The binder covered a patch of a DUF393 domain-containing protein from an Acidobacteriota bacterium, where methionine and phenylalanine side chains lay among loops and charged helical residues. The binder was a 115-residue nanobody, numbered here sequentially along its chain.

Target: MLLIAYDGECSLCIRRADWLKRQDTQAQLMLFPLQHPELVRMAPELAGRKLHGQVHGMDLTTREVFIAEELLRPLLRALPRWAWLTPFLLIPGLRSWIGRWFLSKT

Starting nanobody: EVQLVESGGGLVQTGDSLRLSCAASGSTSRIYLMAWFRQAPGKQRELVARVLSEDDIAYADFAKVRFTISRDTAKQTVYLQMSSLRPEDTAVYYCAVVTSKGTYWGQGTQVTVSS

The predicted pose of the binder on its target:
Amino acid sequence: MLLIAYDGECSLCIRRADWLKRQDTQAQLMLFPLQHPELVRMAPELAGRKLHGQVHGMDLTTREVFIAEELLRPLLRALPRWAWLTPFLLIPGLRSWIGRWFLSKT
Amino acid sequence: EVQLVESGGGLVQTGDSLRLSCAASGSTSRIYLMAWFRQAPGKQRELVARVLSEDDIAYADFAKVRFTISRDTAKQTVYLQMSSLRPEDTAVYYCAVVTSKGTYWGQGTQVTVSS
């Protein structure tokens, strides 16, 4: 299960988070805005980080932290419709293009 | 640290109901999230349902209609009420809890649904 922290004061980030939530048919994603009080308590590994311009996430099983494009592999594997894109992350140009599509920010 | 005791599994018939329980003990850390997962033979472990608070509950699509997750915070116990059980619900069901110190797993309870 993958926790994703996004900027709750960014309208584009909110729309992208809502879109990701609709793709998550297996309830594998937990999307929280940075302003959510339970985020700091549940995932203190993210609490001391500056998230300016970069989305952060954490695997709740391993407690591994992912930043920006590092999120793409666990994110795609969690989304059945998009999981077939996972091997293409090995190709740098495609990885960047896929990242812009799913994470909405550079 | 946190110990999880799962119970309520067993052999049932198609259409039956079953209630799973998972009690957390030994923890000094606050439990922020409780969840049920399942793993069928030859398949990957998948989320069934999770509860963060009384009004922050999510289900996987297959569970939305037939399963209900609930939490008793005083007992630190999570329940999974399963109704209208089908043979495809046959799996080992795992409890998971999330604290600030880590994520903890139960040993699993077998649920078998015969036709």
């Amino acid at each position: 299960m993958l926790l994703i922290a996004y900027d709750g004061e960014c309208s584009l980030c909110i729309r992208r988070a809502d879109w990701l939530k609709r793709q998550d048919t297996q309830a594998q994603l937990m999307l929280f805005p940075l302003q959510h009080p339970e985020l700091v308590r549940m995932a203190p590994e993210l609490a001391g980080r500056k998230l300016h311009g970069q989305v952060h996430g954490m695997d709740l099983t391993t407690r591994e932290v992912f930043i920006a494009e590092e999120l793409l592999r666990p994110l795609l594997r969690a989304l059945p419709r998009w999981a077939w894109l996972t091997p293409f992350l090995l190709i740098p140009g495609l990885r960047s293009w896929i990242g812009r599509w799913f994470l909405s920010k550079t | 640290e946190v110990q999880l005791v799962e119970s309520g599994g067993g052999l049932v018939q198609t259409g039956d109901s079953l209630r799973l329980s998972c009690a957390a003990s030994g923890s000094t850390s606050r439990i922020y999230l409780m969840a049920w997962f399942r793993q069928a033979p030859g398949k990957q472990r998948e989320l069934v349902a999770r509860v963060l608070s009384e009004d922050d509950i999510a289900y996987a699509d297959f569970a939305k209609v037939r399963f209900t997750i609930s939490r008793d915070t005083a007992k630190q116990t999570v329940y999974l009420q399963m109704s209208s059980l089908r043979p495809e619900d046959t799996a080992v069901y795992y409890c998971a809890v999330v604290t600030s110190k880590g994520t903890y797993w139960g040993q699993g309870t077998q649920v078998t649904v015969s036709s």

All structures and binding effects were predictions from modelled interfaces, and none was measured.

At the start, the nanobody's CDR1 and CDR2 loops lay over target Met30, Phe32 and Met42, CDR3 reached target Leu60, and the framework met the target loop from Thr25 to Ala27. Each mutant was made from, and compared with, the working design, meaning the best so far.

## Mutant 1: V98I

V98I, in CDR3, was predicted to be tolerated. Valine had rested against target Met42, while the longer isoleucine met target Leu60 instead. One hydrophobic contact was traded for another, and the working design kept valine.

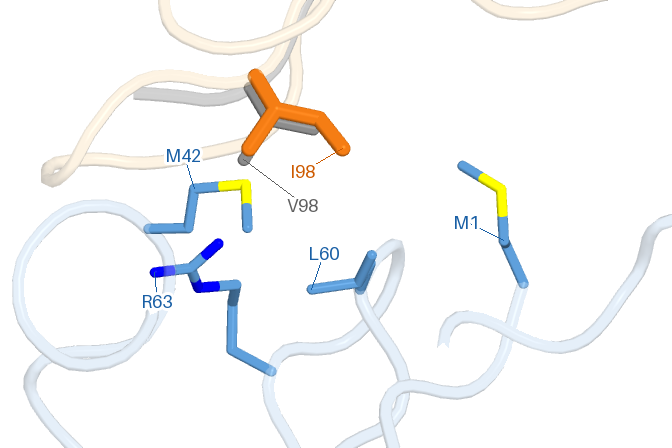
V98I beside target Met42 and Leu60, with the old side chain gray, the new one orange and target residues blue. Each close-up shows one of several predicted models, with close polar atoms joined by dashes; the discussion ignores those that don't recur across predictions.

## Mutant 2: T103M

With T103M, also in CDR3, the nanobody was less likely to bind, by the model. Threonine had touched target Leu60 and hydrogen-bonded to its backbone. Methionine is longer and has no hydroxyl, which may explain why the mutant could not be placed reliably.

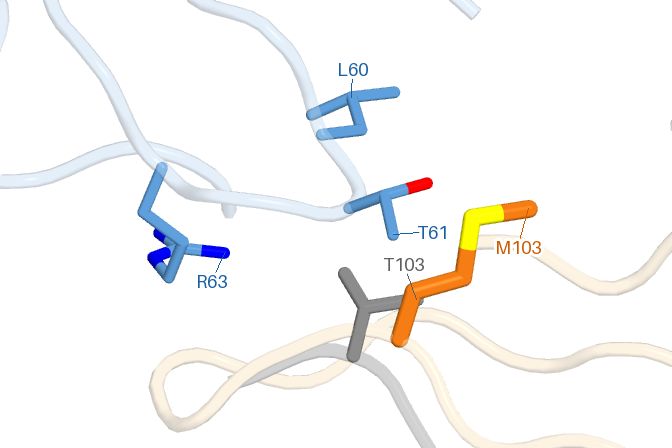
T103M near target Leu60, Thr61 and Arg63.

## Mutant 3: S100G

The CDR3 replacement S100G left the ranking essentially unchanged. Serine and glycine both only grazed target Arg41, Met42, Pro44 and Arg63, so the hydroxyl seemed to contribute little. Serine stayed.

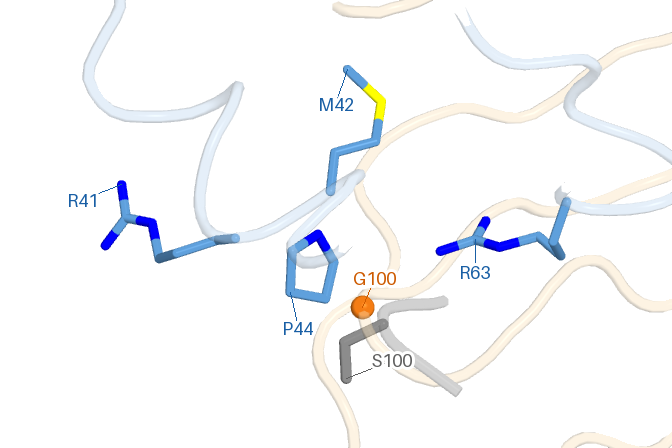
S100G beside target Arg41, Met42, Pro44 and Arg63.

## Mutant 4: R50S

R50S, in CDR2, was predicted to be severely damaging. Arginine had lain against target Met30, and with serine no dependable binding geometry emerged. Although charged at its tip, arginine has a long hydrocarbon stem, and serine probably could not cover the same surface.

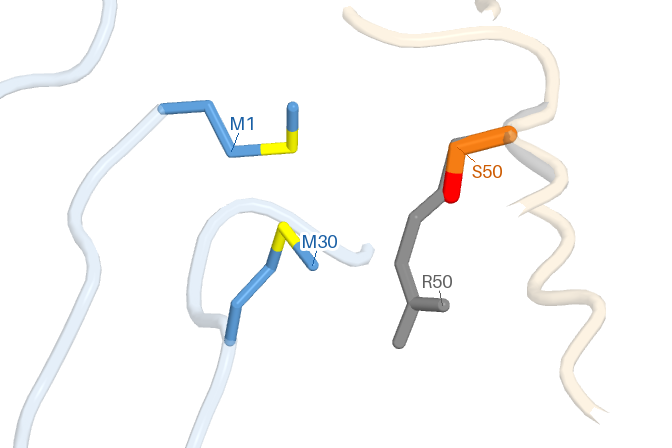
R50S laid onto the earlier design's pose, near target Met1 and Met30.

## Mutant 5: L33I and I57T

Pairing L33I in CDR1 with I57T in CDR2 produced a mutant that ranked about level. Leu33 had contacted target Met1, Met30 and Met42, and isoleucine held the last two. Neither residue at position 57 engaged the target steadily.

Elsewhere, nanobody Arg30 gained a salt bridge to target Glu38, and Thr99 and Ser100 formed backbone hydrogen bonds to target Arg63. These additions brought no net benefit, and the pair was not kept.

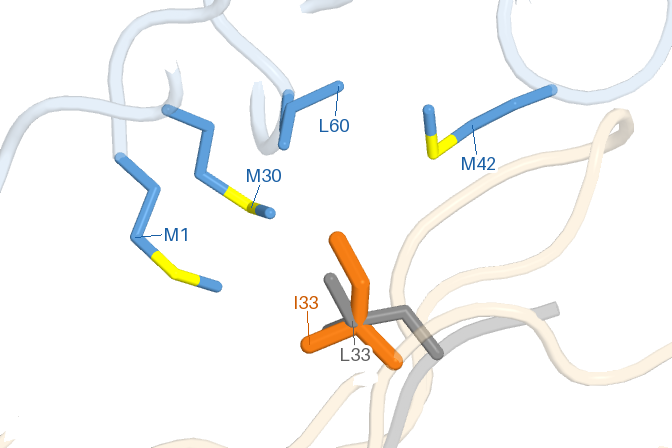
L33I among target Met1, Met30, Met42 and Leu60.

## Mutant 6: L33R

The modelled interface deteriorated sharply with L33R. Leucine had sat among three target methionines, whereas the arginine mutant had no trustworthy placement. A long, charged side chain was probably costly to bury in such nonpolar surroundings.

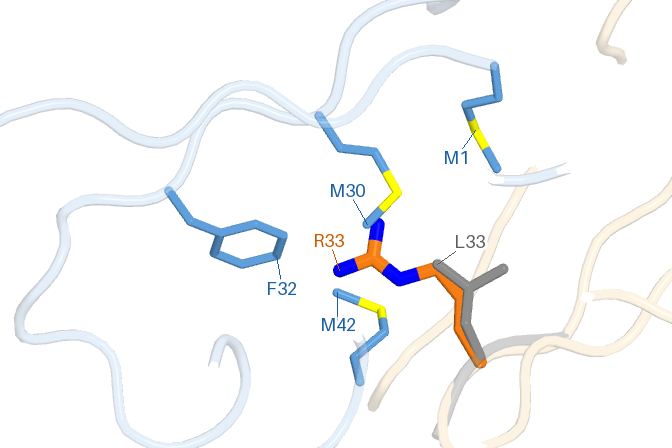
L33R laid onto the earlier design's pose, among target Met1, Met30, Phe32 and Met42.

## Mutant 7: Y32V and R50I

Together, Y32V in CDR1 and R50I made the nanobody far less likely to bind, by the model. Tyr32 had leaned on target Arg41 and Met42, and Arg50 on target Met30; the mutant's position was uncertain. Both new side chains were hydrophobic but shorter, so lost reach was a plausible cause, though their effects could not be separated.

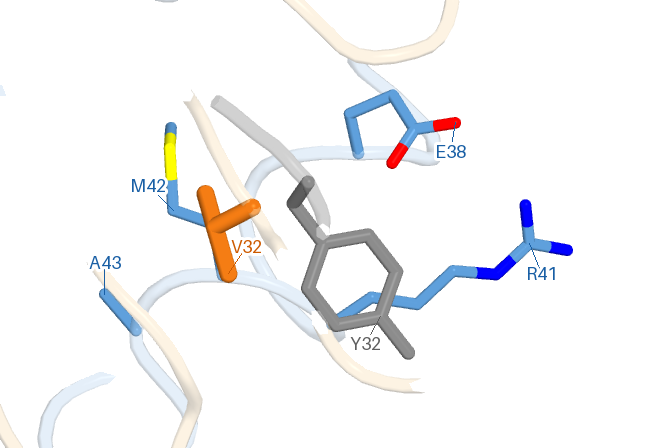
Y32V laid onto the earlier design's pose, near target Glu38, Arg41, Met42 and Ala43.

## Mutant 8: S100Y

The S100Y mutant ranked lower. Serine had only brushed the target around Pro44 and Arg63, and tyrosine left the complex without a well-defined arrangement. Since glycine had been tolerated, the likely problem was too little room for a ring.

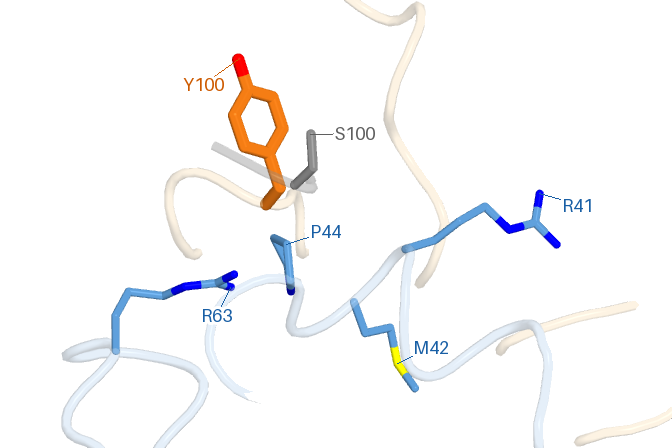
S100Y beside target Arg41, Met42, Pro44 and Arg63.

## Mutant 9: T103S

T103S made no appreciable difference to predicted binding. Serine gave up threonine's nonpolar contact with target Leu60 but preserved the hydrogen bond to its backbone. Set beside the methionine result, this suggested that a small hydroxyl-bearing residue was enough. The working design retained threonine.

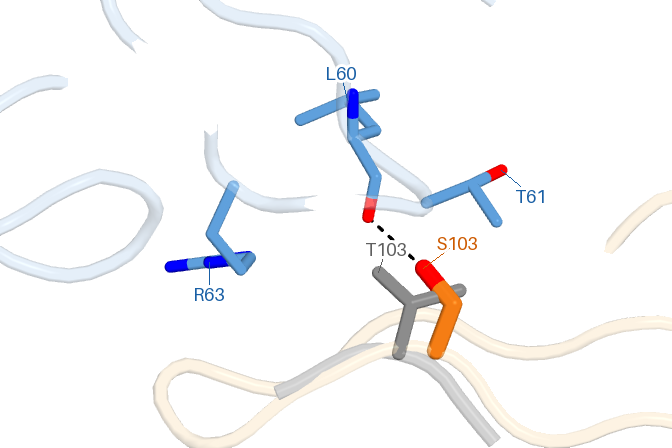
T103S near target Leu60, Thr61 and Arg63.

## Mutant 10: Y32L and R50E

Y32L combined with R50E ranked far lower. The model could not settle on a complex, so nothing could be said to replace the contacts with target Arg41, Met42 and Met30. Leucine removed a ring, and glutamate shortened position 50 while reversing its charge. Either could have hurt, although every mutant lacking Arg50 had fared very poorly.

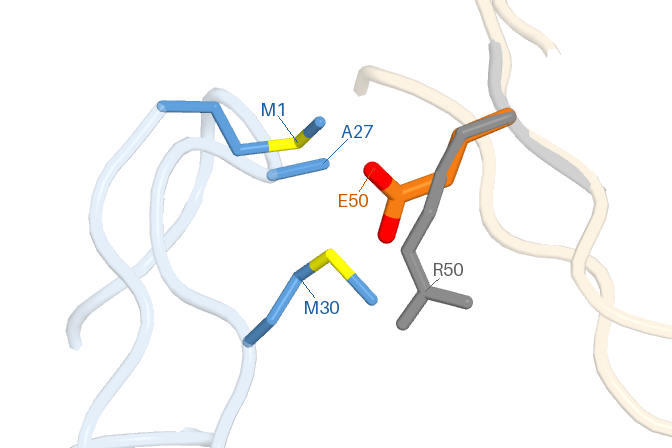
R50E laid onto the earlier design's pose, near target Met1, Ala27 and Met30.

## Mutant 11: L33R and D56W

L33R together with D56W in CDR2 was predicted to be highly damaging. Leu33 had nestled among the target methionines and Asp56 had skimmed target Phe32, but the mutant found no convincing fit. L33R alone had already caused a large drop, so tryptophan's own effect remained unknown.

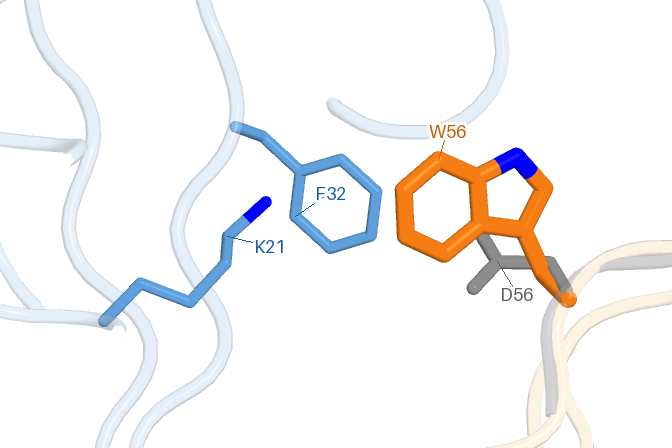
D56W laid onto the earlier design's pose, near target Lys21 and Phe32.

## Mutant 12: Y32F and L33I

With Y32F and L33I, the modelled interface improved, and this mutant became the working design. Phenylalanine kept tyrosine's contacts with target Arg41 and Met42. Isoleucine held target Met30 and Met42 but released Met1, as did framework Leu47. Nanobody Arg30 gained the salt bridge to target Glu38, Val98 reached target Leu60, and Thr99 made a backbone hydrogen bond to target Arg63.

Dropping the tyrosine hydroxyl may have suited the nonpolar surface of Met42. Y32F was never tried alone, however, so the credit belonged to the pair. The salt bridge and hydrogen bond had also appeared in mutant 5 without a gain.

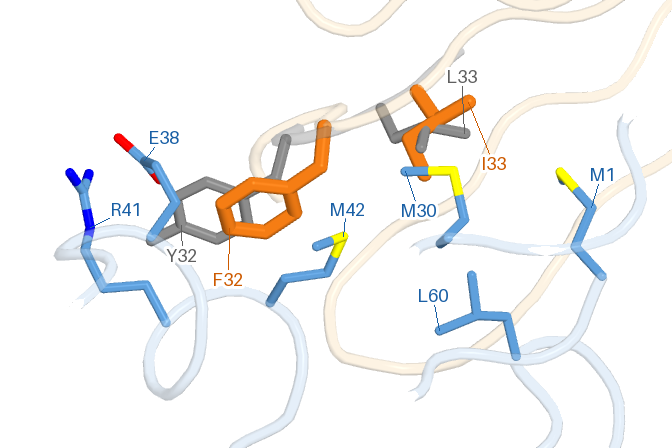
Y32F and L33I near target Met1, Met30, Glu38, Arg41, Met42 and Leu60.

## Mutant 13: D56N

D56N was predicted to be advantageous and was carried forward. Aspartate had made glancing contact with target Phe32, and asparagine lightly touched both Phe32 and Met30. So small a change in contacts hardly explained the gain, though a neutral amide may have been easier to accommodate than a charge beside these hydrophobic residues.

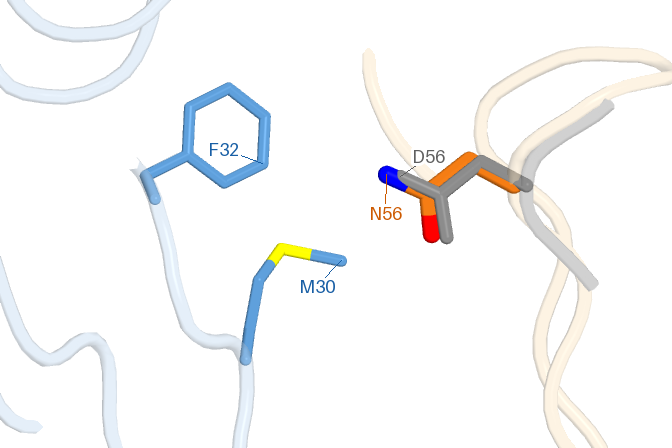
D56N beside target Met30 and Phe32.

## Mutant 14: L52F

The CDR2 replacement L52F made the nanobody more likely to bind, by the model, and joined the working design. Leucine had contacted only target Phe32, while phenylalanine also reached target His36 and Glu38. The broader ring probably covered more surface while giving Phe32 an aromatic partner.

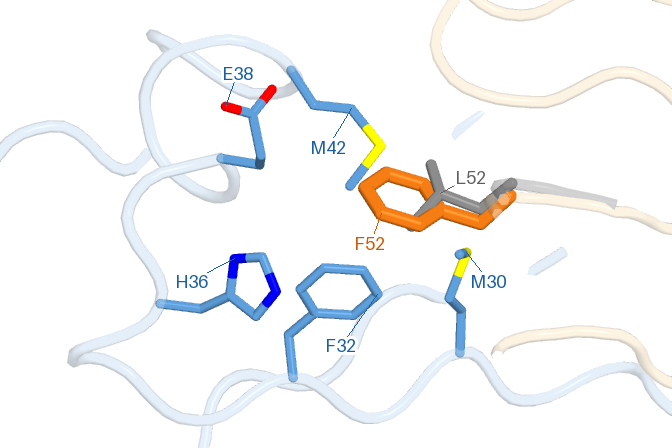
L52F among target Met30, Phe32, His36, Glu38 and Met42.

## Mutant 15: A58G

A58G, in CDR2, ranked about the same as the working design. Alanine and glycine each made only marginal contact with target Ala27, so the methyl group appeared dispensable. Alanine remained.

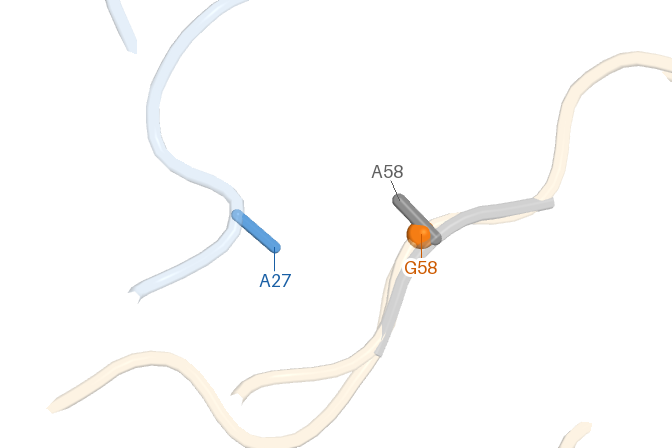
A58G near target Ala27.

## Mutant 16: S29E

The modelled interface neither improved nor deteriorated with S29E in CDR1. Neither serine nor glutamate had a lasting target contact, so the added charge presumably found no partner. It was not adopted.

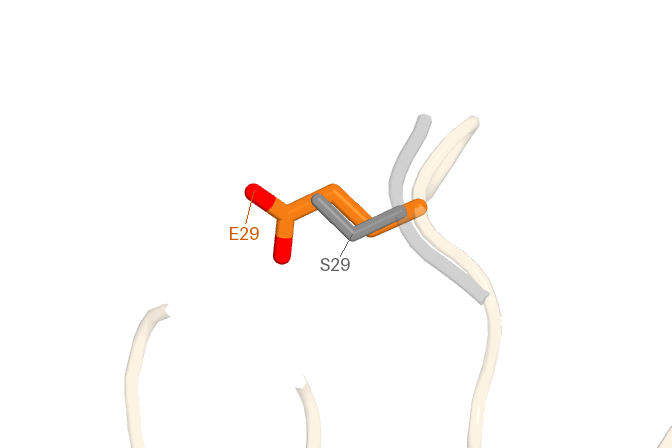
S29E, with no target residue close enough to be drawn.

## Mutant 17: E54A

Removing a CDR2 charge through E54A was predicted to be tolerated. Glutamate had no consistent contact with the target, and neither did alanine, which likely explained the indifference. The working design stood.

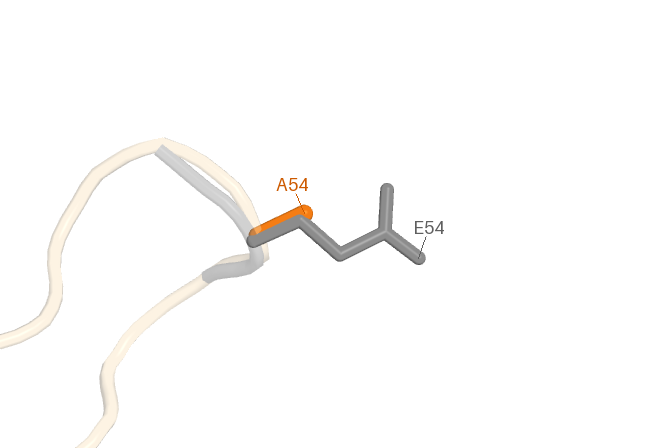
E54A, with no target residue close enough to be drawn.

## The final design and the target's preferences

The best design overall was mutant 14, carrying Y32F, L33I, L52F and D56N. It ranked far higher than the starting nanobody, and its interface was modelled with confidence.

Final nanobody: EVQLVESGGGLVQTGDSLRLSCAASGSTSRIFIMAWFRQAPGKQRELVARVFSEDNIAYADFAKVRFTISRDTAKQTVYLQMSSLRPEDTAVYYCAVVTSKGTYWGQGTQVTVSS

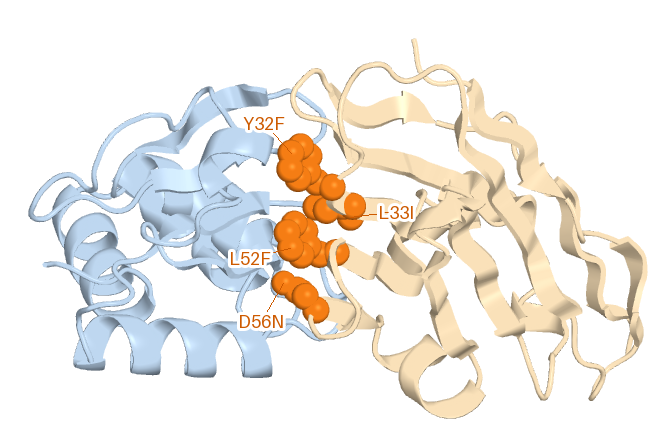
The whole final complex, with the target pale blue, the binder pale orange and side chains that differ from the start as orange spheres.

The predictions favored nonpolar cover for the target's Met30, Met42 and Phe32. On the nanobody, that meant an aromatic ring at position 32, leucine or isoleucine at 33 and phenylalanine at 52, with neutral asparagine nearby at 56. Arginine was preferred at 50, where it finally lay against target Met1 and Met30 and hydrogen-bonded to the backbone of target Leu29.

Polar contacts surrounded this center. Position 103 suited threonine or serine, bonding to the backbone of target Leu60, and position 100 suited a small residue. Nanobody Arg30 paired with target Glu38, Thr99 and Ser100 made backbone hydrogen bonds to target Arg63, and framework Asp61 made one to target Thr25. The replacements at 29, 54, 58 and 98 mattered little.

The model argued against shortening Arg50, placing arginine at 33, or putting bulky side chains at 100 or 103. Valine and leucine at 32 remained suspect, having been tried only alongside the loss of Arg50.